The binder covered a long, largely hydrophobic surface of DNA-directed RNA polymerase subunit Rpo11 from Candidatus Parvarchaeota. This surface ran from the N-terminal strands along two helices to the C-terminal tail, with charged side chains at its rims.

Target sequence: MMEIKVLEKEDSSIKFRVQGGTQSVLNLIKEEADSFDNVTFAGFVMEHPLEKSSIFVIKTDGKDAEKTLKKIIEKTESDLKEAKKELNALFK

Starting design, a helical minibinder of 93 residues: SSSLIKAIIVIESLVESINIAVDKVAKRSKGDPTISPNPKPENIARMHRILKAVGLLSDPMKKFIIRVLEEKKEKYPDIKKETEAVIEYVKKN

The two are predicted to dock like this:
């Protein structure tokens, strides 16, 4: 069961814990975040090797960290929907 | 917090769907004309469709697809060369 807890929320920085998420999803979100020009840092670390608990941090160059996080998530979802559509079209 | 959880759950589901679709791409790369010495016309047409589909994707998604293909390459050793060819095309384009 996935859980998310916001640990810190500031104008230019948001930090949250993801419990139960997969590393491939977290890495994809990091790659999507890196594509935003106003993102100065995006990254996550696993808190414990045996736990599915990671801390994710987004930092922006303006006072828009939460808004930017929402845009990153929306773009990730949109990119995945586009990929699903294109790849599924190969198999009819 | 609740809307963030819901969005990431949707993303997890879409990633699983992509993993399934990439499995199908890897399995259908067998006999790929970029590797096979005498490719059949249907394999050439399939490869062109795959390349067109991947070429339409964003850079983060191309990187994601490459990572998934690298995992499938190890899972399906009998199509390793075909899978590597798709990976190299995606990296190049």
């Amino acid at each position: 069961m996935m859980e998310i807890k916001v640990l810190e929320k500031e104008d230019s920085s948001i930090k949250f814990r993801v419990q139960g998420g997969t590393q491939s999803v977290l890495n994809l979100i990091k790659e999507e975040a890196d594509s935003f020009d106003n993102v100065t840092f995006a990254g996550f670390v696993m808190e414990h090797p045996l736990e599915k608990s990671s801390i994710f941090v987004i930092k922006t160059d303006g006072k828009d960290a939460e808004k930017t996080l929402k845009k990153i998530i929306e773009k990730t979802e949109s990119d995945l929907k586009e990929a699903k559509k294109e790849l599924n079209a190969l198999f009819k | 917090s609740s809307s963030l959880i819901k969005a990431i759950i949707v993303i997890e589901s879409l990633v699983e769907s992509i993993n399934i679709a990439v499995d199908k791409v890897a399995k259908r790369s067998k006999g790929d004309p970029t590797i096979s010495p005498n490719p059949k016309p249907e394999n050439i047409a399939r490869m062109h469709r795959i390349l067109k589909a991947v070429g339409l994707l964003s850079d983060p998604m191309k990187k994601f697809i490459i990572r998934v293909l690298e995992e499938k390459k190890e899972k399906y050793p009998d199509i390793k060369k075909e899978t590597e060819a798709v990976i190299e095309y995606v990296k190049k384009n």

All structures and binding effects described here were predicted by computation, and none was measured. Each step made substitutions in the parent, meaning the best design up to that point.

Step 1. Swapping in S58G/M61I/R67S/Y76E left a weaker predicted binder, and the parent was kept. Binder Ser58 had hydrogen-bonded to target Asp79, and Met61 had rested on target Leu28, Asp79, Leu80 and Ala83. The other two positions had made little or no contact. The variant could not be placed reliably, but glycine lacks the hydroxyl for that bond, and branched isoleucine may have fitted less well than flexible methionine.

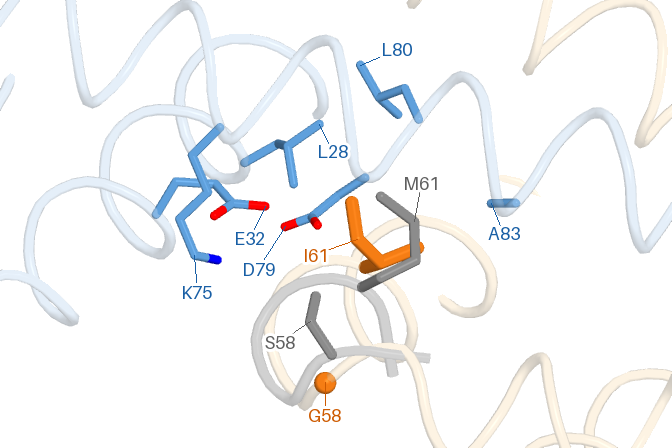
M61I and S58G near target Leu28, Asp79, Leu80 and Ala83, with old side chains gray, new ones orange and target residues blue. These views use one predicted model apiece and draw its polar contacts as dashes; the text follows the consensus of the predictions, so the two can differ.

Step 2. The L4I/R67K variant seemed, in the model, to bind far less strongly than the parent, and its position was uncertain. Binder Leu4, early in helix 1, had sat among target Ile4, Phe16, Leu69 and Ile73, whereas Arg67 had only grazed the target. Moving the branch point at position 4 plausibly spoiled the fit, although the substitutions were not tested apart.

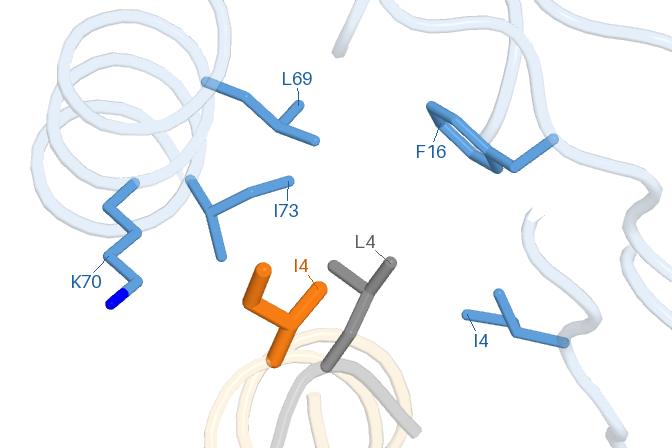
L4I beside target Ile4, Phe16, Leu69 and Ile73.

Step 3. Scoring L14N/I18D/I50L/S58E suggested much poorer binding, with no dependable arrangement of the complex. Binder Leu14 had covered target Glu77, Leu80 and Lys81, and Ile18 had covered target Ala83, Lys84 and Leu87. Aspartate at 18 probably brought charge onto a partly nonpolar surface. The contact of Ile50 with target Leu90 and the Ser58 hydrogen bond were also at stake.

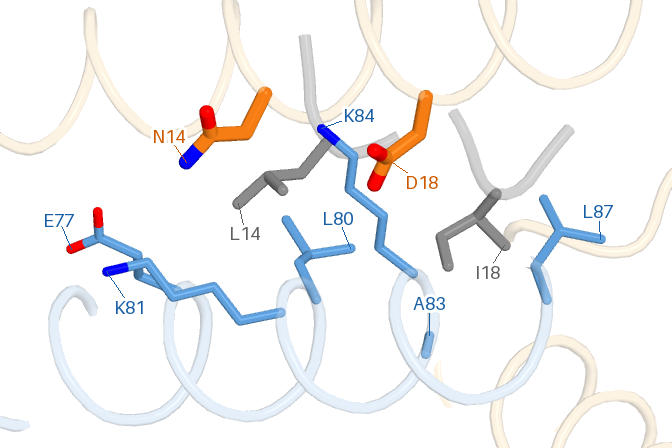
L14N and I18D with target Glu77, Leu80, Lys81, Lys84 and Leu87.

Step 4. Introducing I8E/E12M gave a far weaker predicted binder that found no clear placement. Binder Ile8 had nestled against target Met2, Ile4 and Ile29, where a carboxylate would be costly to bury. Binder Glu12 had hydrogen-bonded to the backbone of target Thr22, a role for which methionine is poorly suited. Either mismatch could have caused the loss.

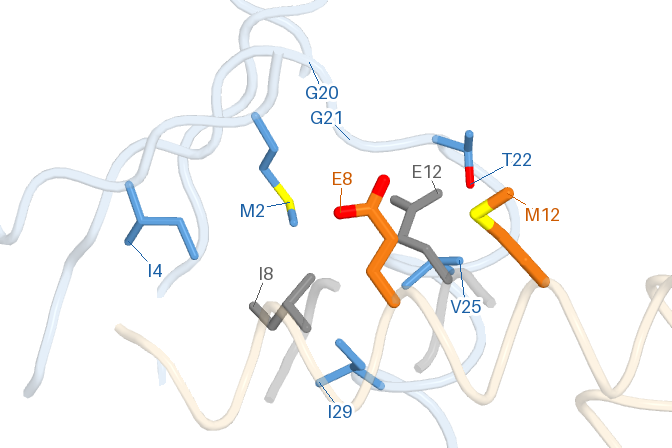
I8E and E12M, laid onto the parent's pose, near target Met2, Ile4, Thr22, Val25 and Ile29.

Step 5. The E12D/V15T/K24L/M61L variant was predicted to bind far less strongly than the parent. No trustworthy complex emerged, so only the old contacts offered clues. The shorter Asp12 may not have reached target Thr22, and Thr15 put a hydroxyl where valine had met target Val25 and Leu80. The leucines replaced Lys24, which had leaned on target Phe91, and the well-surrounded Met61.

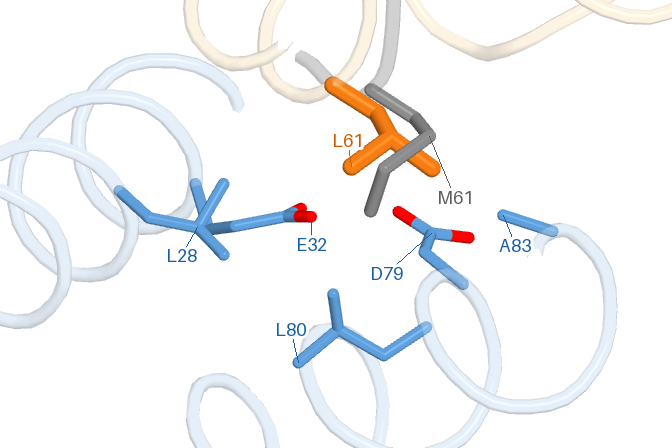
M61L among target Leu28, Glu32, Asp79, Leu80 and Ala83.

Step 6. Scoring L4I/K24Y/R28W/L57M pointed to poorer binding and left the geometry unresolved. Binder Lys24 and Arg28 had both touched target Phe91, and Leu57 had touched target Ala83. Any benefit from the new aromatic rings did not carry the set. Both variants containing L4I had now fallen behind, suggesting, without isolating it, a preference for leucine in that pocket.

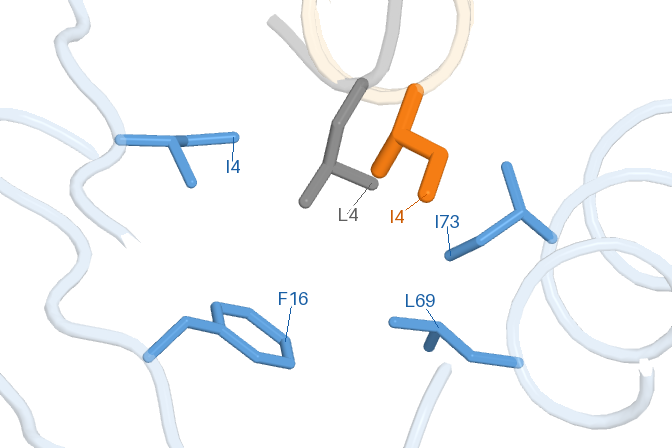
L4I facing target Ile4, Phe16, Leu69 and Ile73.

Step 7. Swapping in L14N/R49A/P60L/F64Y left a much weaker computed binder with no settled orientation. In helix 3, Pro60 had lain against target Glu31 and Glu32, and Phe64 against target Leu28, while Arg49 in helix 2 had scarcely reached the target. Likely costs included the lost Leu14 packing, an altered start to helix 3 and a hydroxyl near a nonpolar contact.

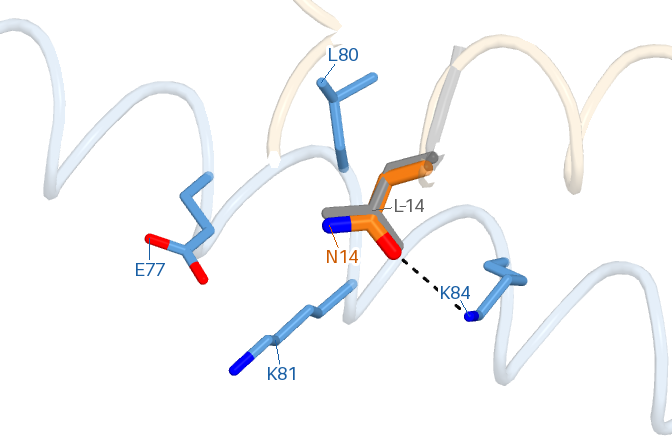
L14N next to target Glu77, Leu80, Lys81 and Lys84.

Step 8. The I11W/L14R/P60K/R67Y variant appeared, by calculation, to bind far less strongly than the parent, which was still the starting design. Its own contacts could not be assigned. Binder Ile11 had fitted among target Ile73, Thr76, Glu77 and Leu80, probably leaving too little room for tryptophan. Arginine at 14 may also have been repelled by target Lys81.

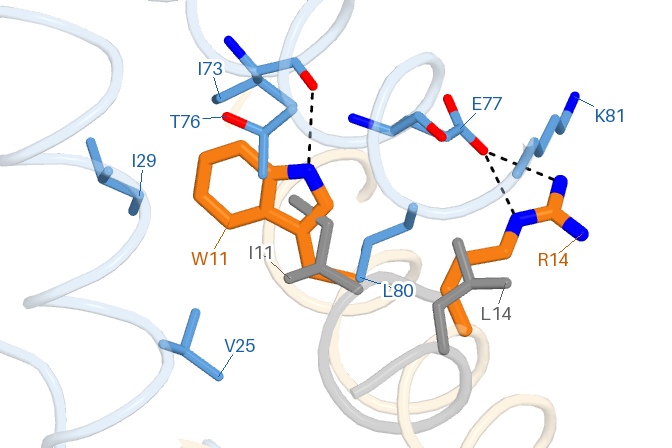
I11W and L14R with target Ile73, Thr76, Glu77, Leu80 and Lys81.

Step 9. Scoring L14E/P33G suggested much better binding, and this variant became the parent. Binder Glu14 still lay against target Leu80 and Lys81 but no longer met Glu77. Its negative charge may have suited the nearby lysines better than asparagine or arginine would, though no salt bridge appeared. Loop position 33 had no lasting contact before or after, but glycine could have freed the backbone, so neither substitution earned sole credit. Elsewhere, binder Ile11 reached target Val25, Ser17 hydrogen-bonded to target Lys84, and Arg46 met target Glu82.

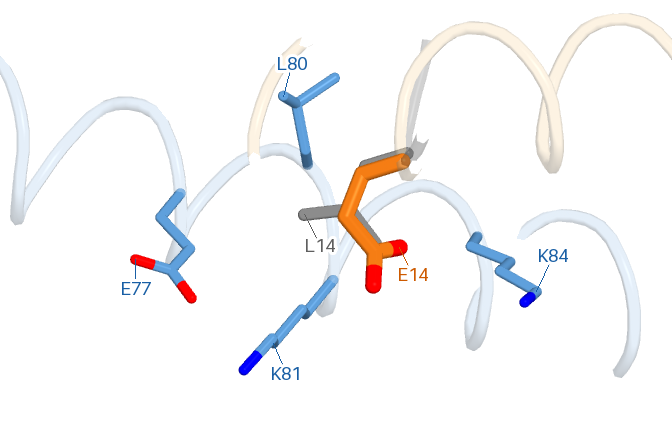
L14E next to target Glu77, Leu80, Lys81 and Lys84.

Step 10. Introducing I35P/V54A made a weaker predicted binder, and the parent stayed. In helix 2, Ala54 kept valine's contact with target Leu28 and added a backbone hydrogen bond to target Ser24. Position 35 remained off the target. Binder Ser36 gained contact with target Ala89 and Leu90, while Leu4 lost target Ile4. These mixed changes did not clearly explain the decline.

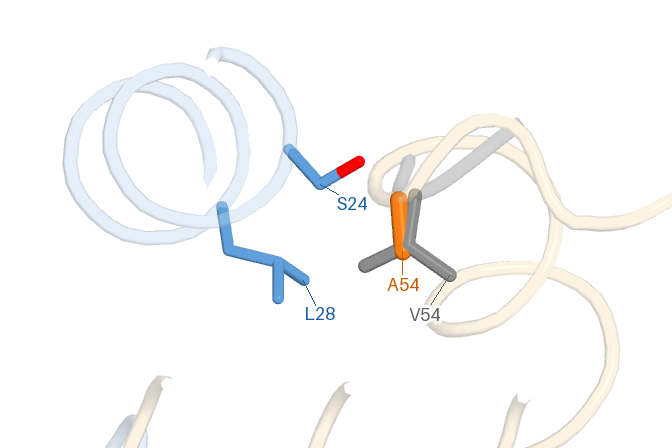
V54A beside target Ser24 and Leu28.

Step 11. The V25L/G33I variant seemed to bind far less strongly than the parent in the model. Binder Leu25 touched target Phe91 as valine had, and position 33 stayed clear, but the binder shifted. It gained some packing, yet Leu4 left target Phe16, Asn43 left target Glu86, and Ser17 lost its bond to target Lys84. Extra bulk at 25 or a stiffer loop could have forced the move.

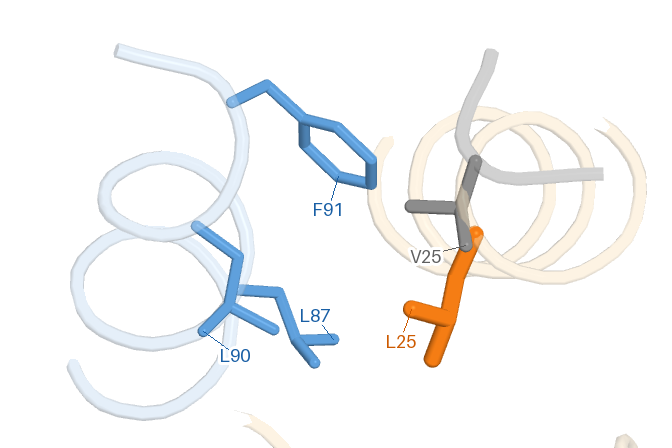
V25L near target Leu87, Leu90 and Phe91.

Step 12. Scoring I11R/A21F/R49N/F64L indicated much poorer binding, without a credible bound structure. In this parent, helices 2 and 3 sat differently than at the start: Arg49 formed salt bridges with target Glu32 and Asp79, and Phe64 lay on target Leu90 and Phe91. The variant gave up that charge and that ring. It also risked burying arginine at 11 and crowding target Leu87 with Phe21.

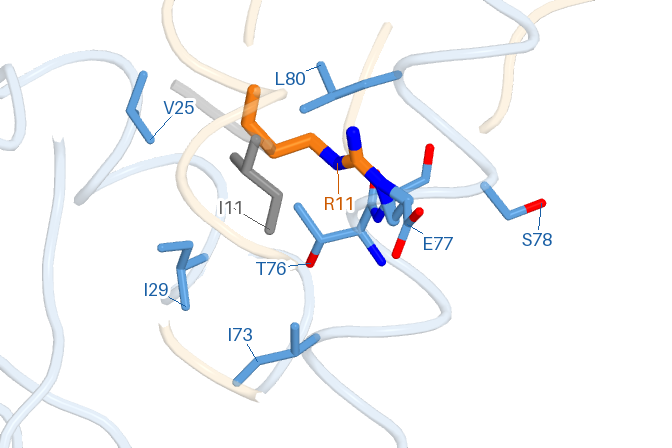
I11R among target Val25, Ile29, Ile73, Thr76, Glu77 and Leu80.

Step 13. Swapping in I11F/P39M/R46N/M47I left a far weaker predicted binder, again of uncertain placement. Binder Met47 had spanned target Ala83, Glu86, Leu87 and Leu90, Arg46 had paired with target Glu82 and Glu86, and Pro39 had touched target Leu90. Tryptophan, arginine and phenylalanine at 11 had now all accompanied large losses, consistent with a size limit, though none was tried alone.

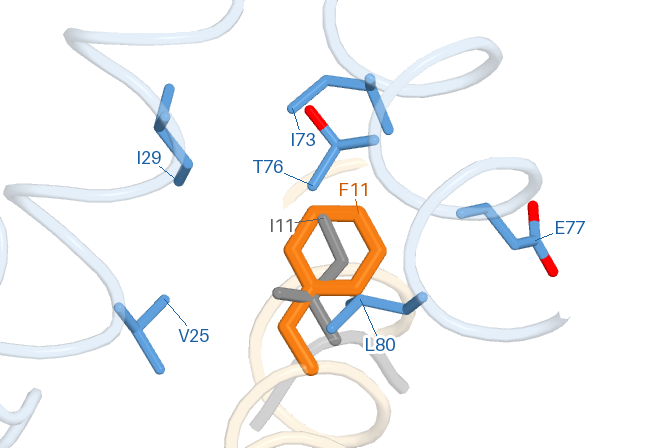
I11F among target Val25, Ile29, Ile73, Thr76, Glu77 and Leu80.

Step 14. The I5L/E71Y variant was predicted to bind more strongly than the parent and replaced it. Binder Ile5 had touched only Ile4 of the target, whereas leucine extended to Met2 and Glu3 as well. That wider coverage was a plausible cause, although an indirect effect from position 71, off the interface, remained possible. Binder Glu12 also reached target Met2, Ser36 hydrogen-bonded to target Glu86, and Arg46 paired with target Asp79, while Glu14 drew away from target Lys81.

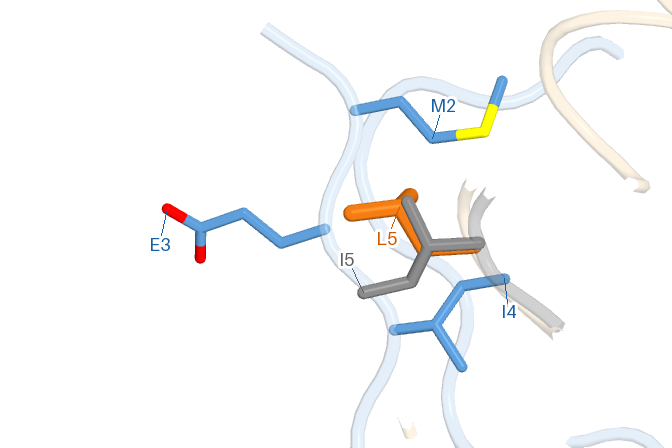
I5L along target Met2, Glu3 and Ile4.

Step 15. Scoring I8F/R28K/S36N/R46K suggested better binding, and all four substitutions were carried forward. Binder Phe8 kept target Ile4, Phe16 and Ile29 and traded Met2 for Val18 and Val25. Asn36 gave up serine's bond to target Glu86, instead bonding to the backbone of target Ala89 and pairing its own backbone with that of target Leu90. Binder Thr34 formed a similar backbone pairing with target Lys92. Fastening the loop to the tail may have outweighed the losses: Lys28 lacked arginine's hydrogen bonds to that tail, and Lys46 lacked the salt bridge to target Asp79.

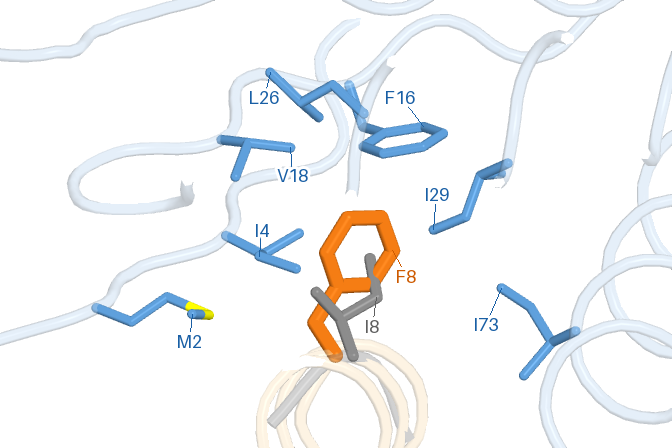
I8F with target Met2, Ile4, Phe16, Val18 and Ile29.

Step 16. Introducing F8I/K28R left an about equally good predicted binder, so the parent was retained. Binder Ile8 touched only target Met2 and Ile4, and Arg28 rested on target Phe91 as lysine had. New packing, including binder Ile11 on target Ile29, may have compensated for the missing ring and for a lost salt bridge between Arg49 and target Glu32. Because these reversions together changed little, the previous gain more likely came from S36N/R46K.

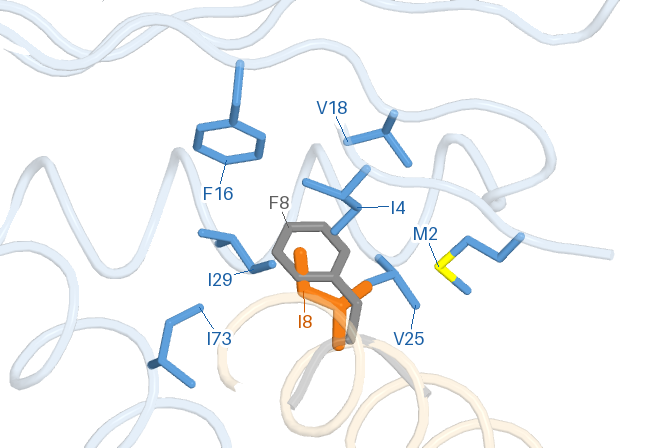
F8I with target Met2, Ile4, Phe16, Val18, Val25 and Ile29.

Step 17. The N36H/F64M variant appeared to bind less strongly than the parent in the model and was dropped. Binder His36 merely brushed target Lys92, losing asparagine's hydrogen bonds to the target backbone. Met64 kept target Phe91 but lost Leu90. This fitted a role for Asn36, although removing the aromatic ring at 64 could also have mattered.

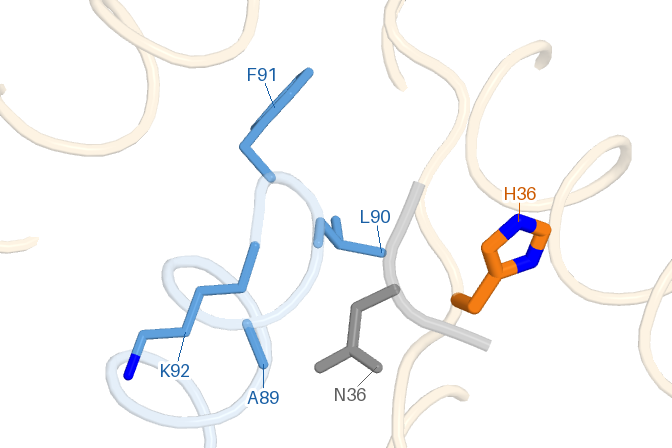
N36H beside target Ala89, Leu90, Phe91 and Lys92.

Step 18. Scoring V25M/A53W suggested much poorer binding, and the parent stood. Binder Met25 kept target Leu87 and Phe91, and Trp53 added target Glu31 and Glu32 to alanine's contacts. However, binder Ile18 lost target Leu80, and the loop lost its hydrogen bonds to target Ala89 and Lys92. The larger side chains may have pried neighbouring contacts apart, echoing the earlier variant with leucine at 25.

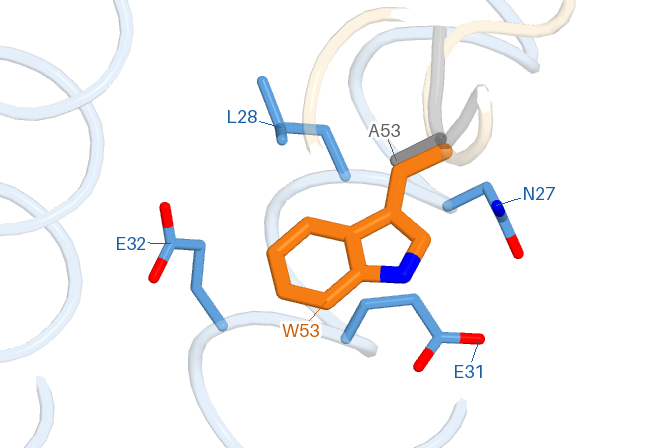
A53W near target Asn27, Leu28, Glu31 and Glu32.

The best design overall came from step 15 and carried I5L/I8F/L14E/R28K/P33G/S36N/R46K/E71Y. It was predicted to bind far better than the start, through a confidently modelled interface.

Final sequence: SSSLLKAFIVIESEVESINIAVDKVAKKSKGDGTINPNPKPENIAKMHRILKAVGLLSDPMKKFIIRVLEYKKEKYPDIKKETEAVIEYVKKN

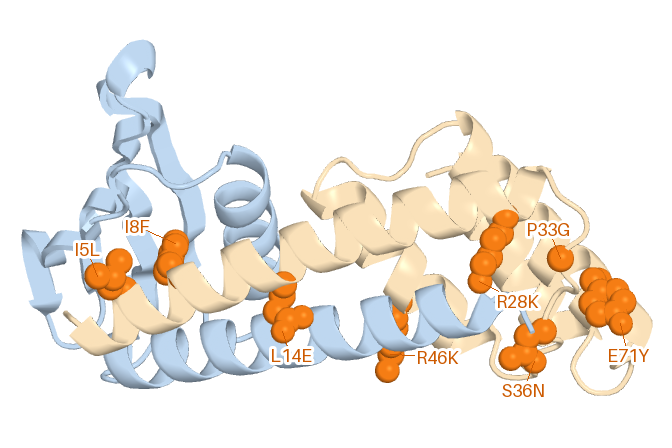
The whole final complex, with the target pale blue, the binder pale orange and side chains that differ from the start as orange spheres.

The predictions favored a hydrophobic stripe along binder helix 1: leucines at 4 and 5 against the target's strands, phenylalanine or isoleucine at 8, isoleucines at 11 and 18, and compact nonpolar residues at 15, 21, 22 and 25. Polar residues suited its edges, with Glu12 bonding to target Thr22, Ser17 bonding to target Lys84, and glutamate at 14. Beyond that helix, the favored design held the target's tail through Thr34 and Asn36, covered target Leu90 with the nonpolar Met47 and Phe64, and offered Arg49 to target Glu32 and Asp79. Since substitutions always came in groups, the warnings remained inferences. The predictions disfavored variants with isoleucine at 4, charge at 8, 11 or 18, added bulk at 11, 21, 25 or 53, or changes that loosened the loop's hydrogen bonds to the target's tail.